The starting design is a 94-residue minibinder modeled against the CRISPR-associated endoribonuclease Cas2.

Target sequence: MHVIIVYDVAEERVNKVNKFLRSYLHWIQNSVFRGDITQSQLQAIKDGIKGIIEEDYDSVTIYVLPSEKYLKVINIGIEKGTTDMIF

Starting binder: PPETEAEQDRRFERRLRFVIREHMRELRRALRALRAEDPEAEETLREVDRLEGELGGNADELIEVLIDVLALLPEVGRKHRAYLARRAARNGGQ

All structures here are computed, so every effect on binding is a prediction rather than a measurement.

Helices 1 and 3 of the binder lie across the target's strands. On helix 1, D9 forms a salt bridge with target K69, while F12, R15 and F18 cover a surface that includes target L65, L71, M85 and F87. On helix 3, I63, I67, L70 and P74 follow target L65, I4, Y63 and V6, flanked by polar contacts.

## Candidate 1: position 12

Mutating F to L at position 12 leaves predicted affinity about the same. The phenyl ring rests against target L65, K69, Y70 and L71, whereas leucine only grazes L65 and L71, so the broader contact seems dispensable. The starting design remains the reference, the design each new candidate is built from and compared with.

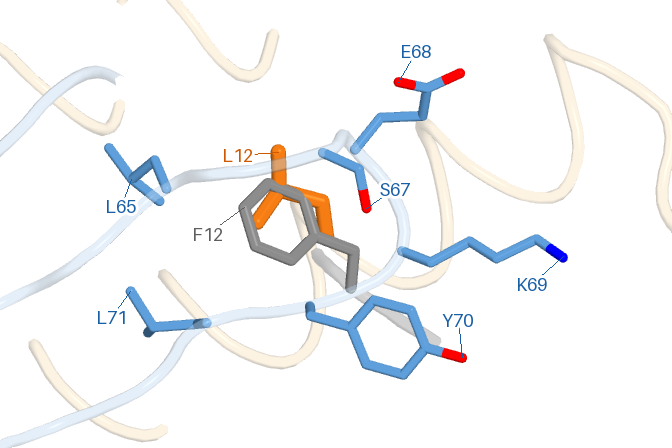
F to L at position 12, with the old side chain gray, the new one orange, and target residues including L65, K69, Y70 and L71 blue. Throughout, dashed lines are the polar contacts of just the one model drawn; the text follows the consensus of the predictions, so the two can differ.

## Candidate 2: position 15

With R to A at position 15, predicted affinity increases. Arginine's hydrogen bond to the backbone of target L71 is lost, but alanine still meets both L71 and F87. This nonpolar patch may suit a small, helix-favoring residue better than a long, charged one. This candidate becomes the reference.

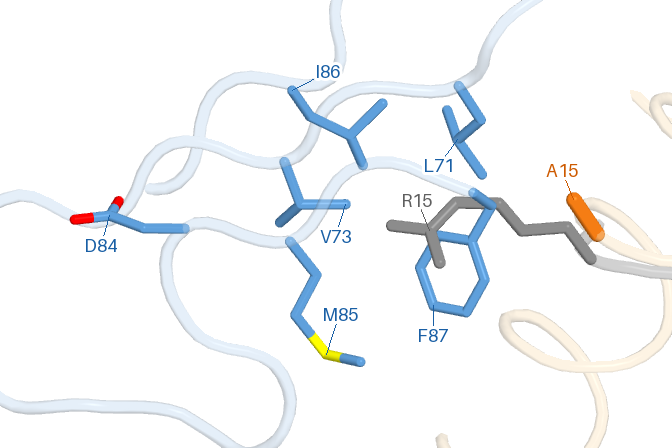
R to A at position 15, near target L71, V73, M85 and F87.

## Candidate 3: positions 5 and 9

E to Y at position 5 and D to G at position 9 have a negative predicted effect. In the reference, E5 brushes target K69 and D9 forms a salt bridge with it. The candidate cannot be placed reliably. Removing both acids near the lysine could be costly, as could putting glycine in a helix.

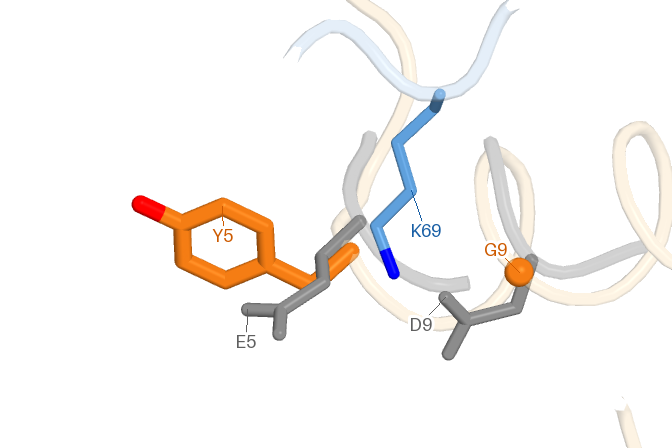
E to Y at position 5 and D to G at position 9, with target K69.

## Candidate 4: positions 66 and 68

Combining L to F at position 66 with D to Y at position 68 makes the design less likely to bind, by the model. F66 meets target I4 and Y63 more fully than leucine does, and binder F18 gains contact with target I86. However, tyrosine gives up D68's hydrogen bond to target Q29 and finds no lasting partner. That loss may outweigh the added packing, though neither mutation is tested alone.

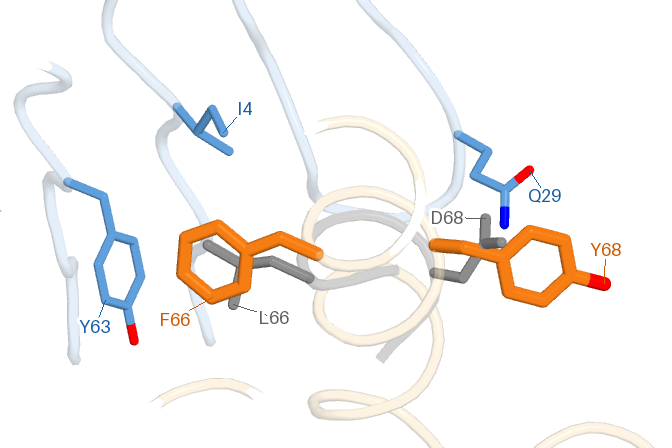
L to F at position 66 and D to Y at position 68, with target I4, Q29 and Y63.

## Candidate 5: positions 5 and 66

With E to Y at position 5 and L to I at position 66, predicted affinity decreases sharply. The original contacts are light, E5 with target K69 and L66 with target I4 and Y63, and the new complex is uncertain. Such slight contacts do not explain so large a drop.

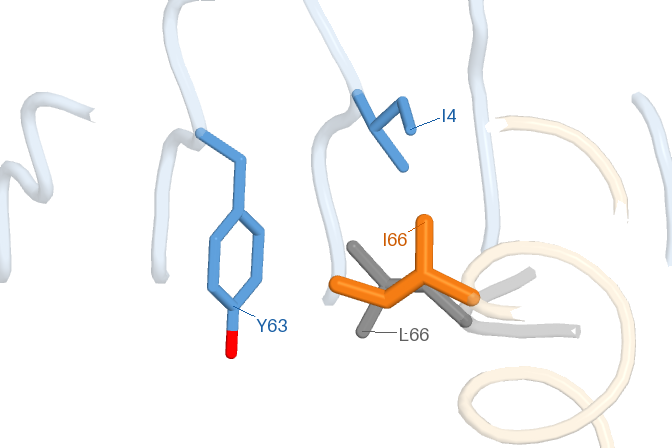
L to I at position 66, beside target I4 and Y63.

## Candidate 6: position 33

The predicted effect of A to E at position 33 is neutral. Neither side chain keeps contact with the target from this part of helix 1, and the mutation is not retained.

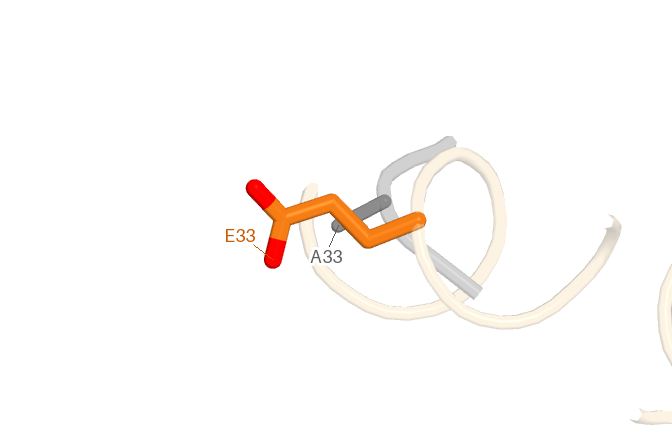
A to E at position 33, with no target residue close enough to draw.

## Candidate 7: positions 12 and 75

F to L at position 12 and E to I at position 75 together have a positive predicted effect. Of the ring's four target partners, leucine keeps only K69. On helix 3, I75 lightly touches target N30, where glutamate has no stable contact. Binder E22 also gains contact with target T82, and binder I67 with target Q29.

Leucine alone is neutral in candidate 1, which points toward position 75, but that comparison predates alanine at position 15. Both mutations enter the reference.

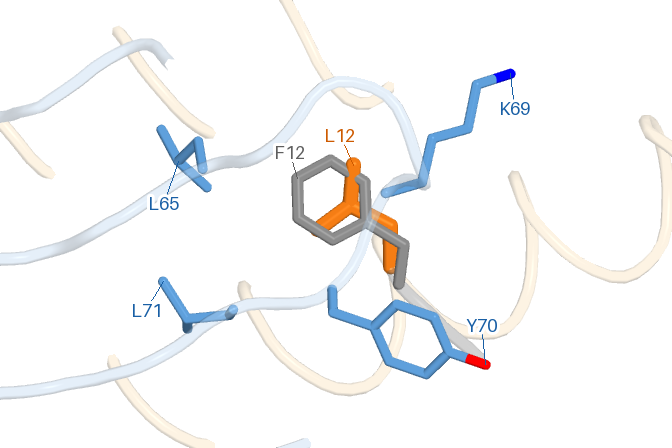
F to L at position 12, with target L65, K69, Y70 and L71.

## Candidate 8: positions 68 and 71

Predicted affinity for D to K at position 68 plus A to L at position 71 decreases. Lysine loses the hydrogen bond to target Q29. Leucine reaches target V32 but lacks alanine's backbone hydrogen bond to target N30, and binder I67 shifts from target Q29 to I28. Either lost bond could contribute.

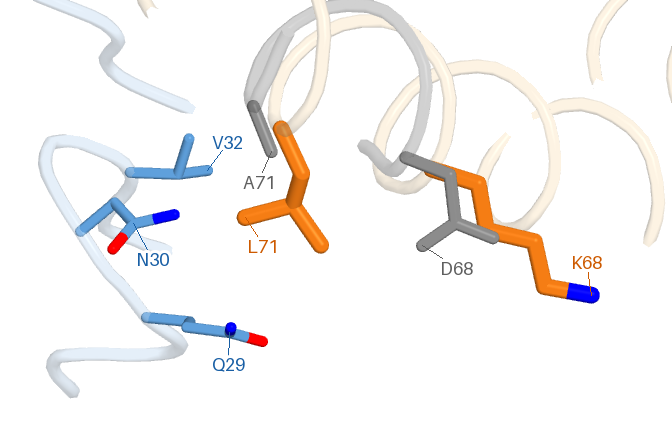
D to K at position 68 and A to L at position 71, with target Q29, N30 and V32.

## Candidate 9: position 70

L to F at position 70 makes the design far less likely to bind, by the model. Leucine nestles against target V6 and Y63, while the phenylalanine variant has no dependable placement. A rigid aromatic ring is probably too bulky for this space.

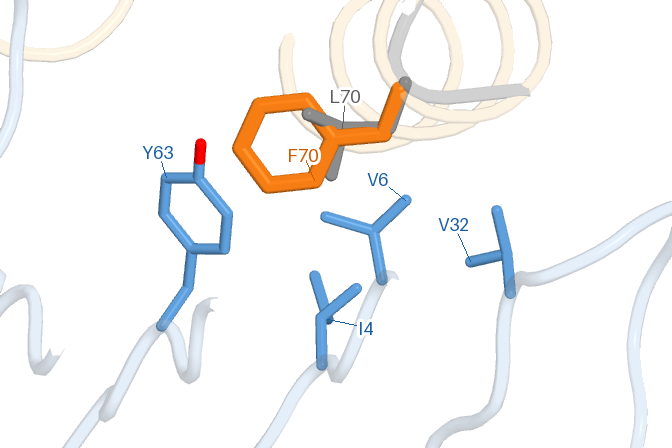
L to F at position 70, overlaid on the reference pose with target I4, V6, V32 and Y63.

## Candidate 10: position 71

For A to T at position 71, the predicted effect is negative. Threonine keeps the backbone hydrogen bond to target N30 and reaches V32. Yet binder D68 loses its hydrogen bond to target Q29, I67 shifts from target Q29 to I28, and E22 leaves target T82. Together with candidate 8, this suggests that a larger residue here disturbs how helix 3 sits.

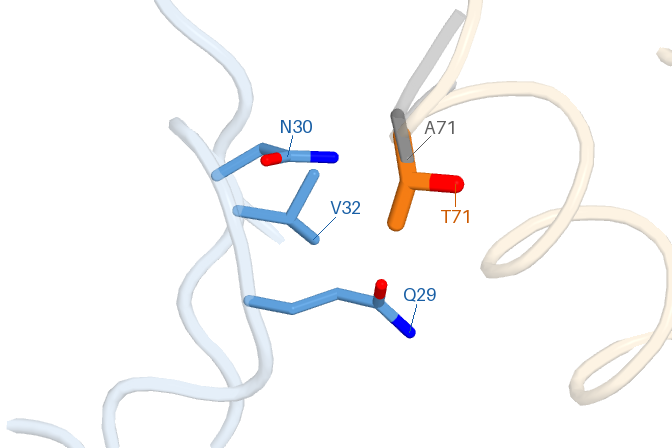
A to T at position 71, beside target Q29, N30 and V32.

## Candidate 11: position 70

On mutating L to I at position 70, predicted affinity increases greatly. Isoleucine keeps the contacts with target V6 and Y63 and adds V32. The two side chains are the same size, so the gain likely comes from shape, with branching nearer the backbone fitting this hydrophobic surface better. I70 joins the reference.

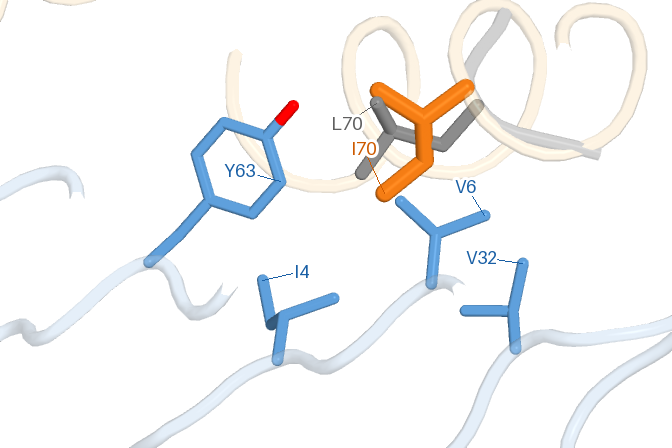
L to I at position 70, among target I4, V6, V32 and Y63.

## Candidate 12: position 78

With R to K at position 78, the design is about as likely to bind, by the model. Arginine forms a salt bridge with target D8, whereas lysine only skims D8 and V9. Keeping a positive charge nearby may be enough. The reference retains arginine.

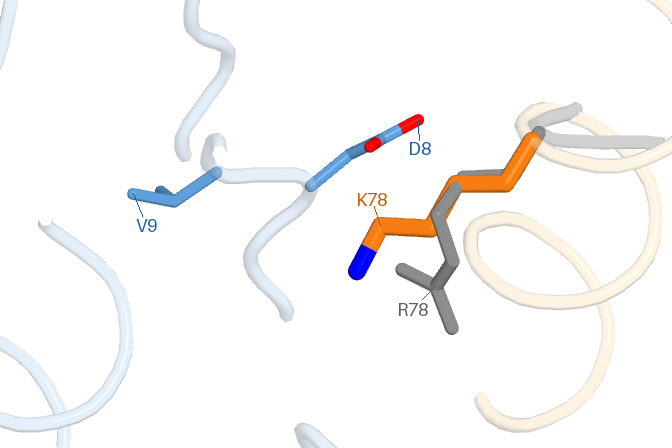
R to K at position 78, near target D8 and V9.

## Candidate 13: positions 15 and 66

A to L at position 15 with L to N at position 66 has a strongly negative predicted effect. In the reference, A15 lies against target L71 and F87, and L66 against target Y63. The candidate's placement is unresolved. Leucine may crowd the first site, or polar asparagine may suit the second poorly.

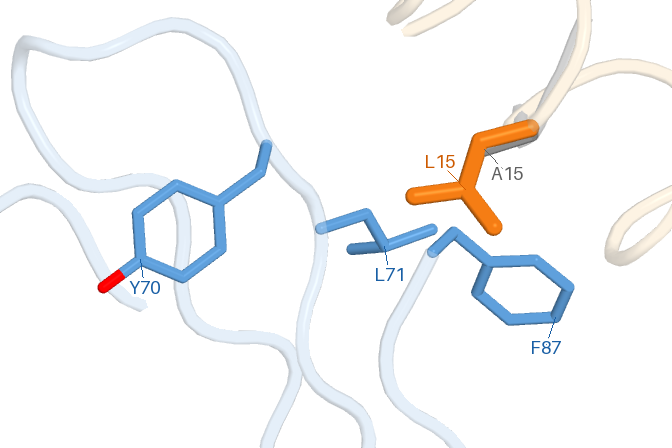
A to L at position 15, overlaid on the reference pose with target Y70, L71 and F87.

## Candidate 14: positions 67 and 70

After I to D at position 67 and I to W at position 70, predicted affinity decreases steeply. I67 normally contacts target I4, Q29 and R34, and I70 contacts target V6, V32 and Y63. No reliable complex emerges. Burying a charge and inserting a large ring are both plausible causes.

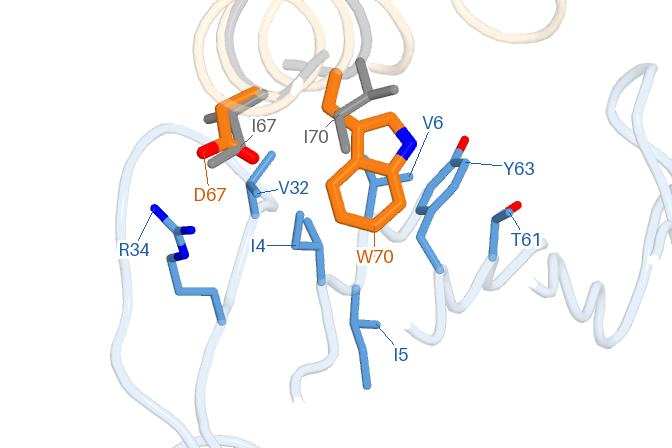
I to D at position 67 and I to W at position 70, overlaid on the reference pose near target I4, V6, V32, R34 and Y63.

## Candidate 15: position 81

R to Y at position 81 leaves the design less likely to bind, by the model. Arginine pairs with target D8 while lying near the like charge of target K80; tyrosine holds no consistent contact. The salt bridge appears to be worth more than relief from that repulsion.

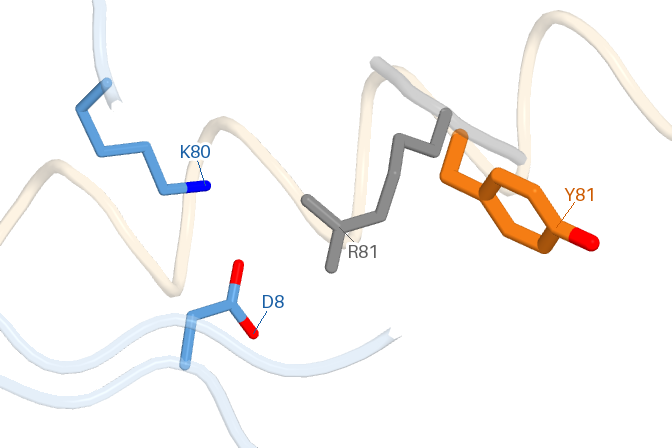
R to Y at position 81, with target D8 and K80.

## Candidate 16: position 70

The predicted effect of I to W at position 70 alone is strongly negative. Isoleucine fits against target V6, V32 and Y63, but the tryptophan variant cannot be positioned with confidence. As with phenylalanine, bulk is the likely problem. This mutation could account for candidate 14 by itself, leaving the cost of aspartate at position 67 unknown.

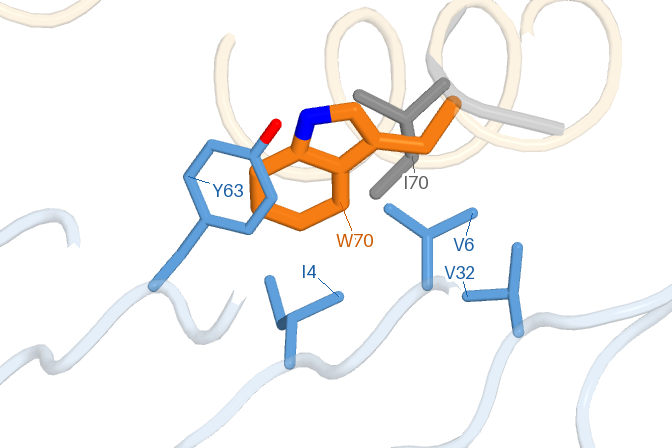
I to W at position 70, overlaid on the reference pose with target I4, V6, V32 and Y63.

## Candidate 17: position 5

E to D at position 5 leaves predicted affinity essentially unchanged. The shorter acid loses a glancing contact with target K69, which apparently contributes little. The mutation is not retained.

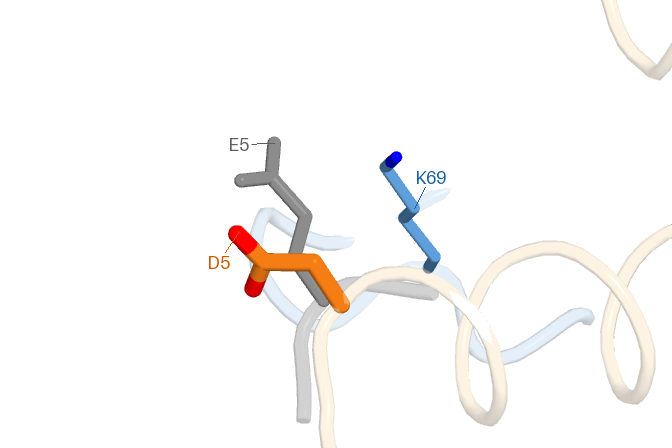
E to D at position 5, near target K69.

## The resulting design

Candidate 11 is the best overall and is far more likely to bind than the start, by the model. It carries F to L at position 12, R to A at position 15, L to I at position 70 and E to I at position 75.

Final binder: PPETEAEQDRRLERALRFVIREHMRELRRALRALRAEDPEAEETLREVDRLEGELGGNADELIEVLIDVIALLPIVGRKHRAYLARRAARNGGQ

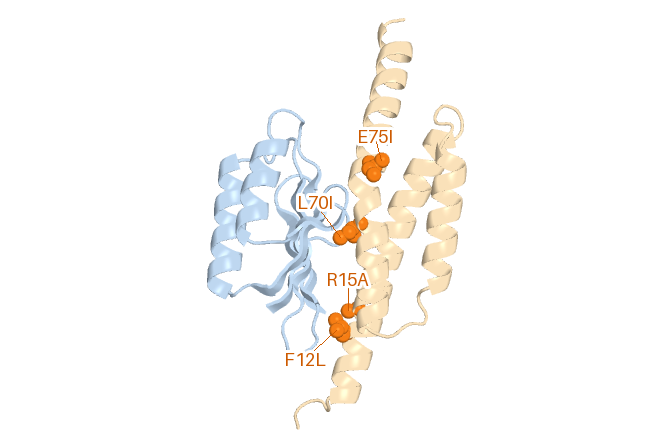
The final complex, with the target pale blue, the binder pale orange, and side chains that differ from the start as orange spheres.

The predictions favor a closely fitted hydrophobic center. The clearest preference is isoleucine at binder position 70, against target V6, V32 and Y63, with I63, L66 and I67 packing alongside. Alanine is favored at positions 15 and 71. F18 and V19 extend the nonpolar contact, though neither is varied. Position 12 accepts phenylalanine or leucine, and isoleucine at 75 is favored in combination with the latter.

Around this center, the predictions favor keeping polar partners: binder D9 for target K69, D68 for target Q29, and positive residues at 78 and 81 for target D8. The modeled bonds from H23 to target Y63 and from E64 to target R34 persist but are untested. The changes to avoid are aromatic rings at position 70, larger residues at 71 and loss of the salt bridge at 81. Replacing D9, A15, L66 or D68 also looks risky, though those losses come from paired mutations.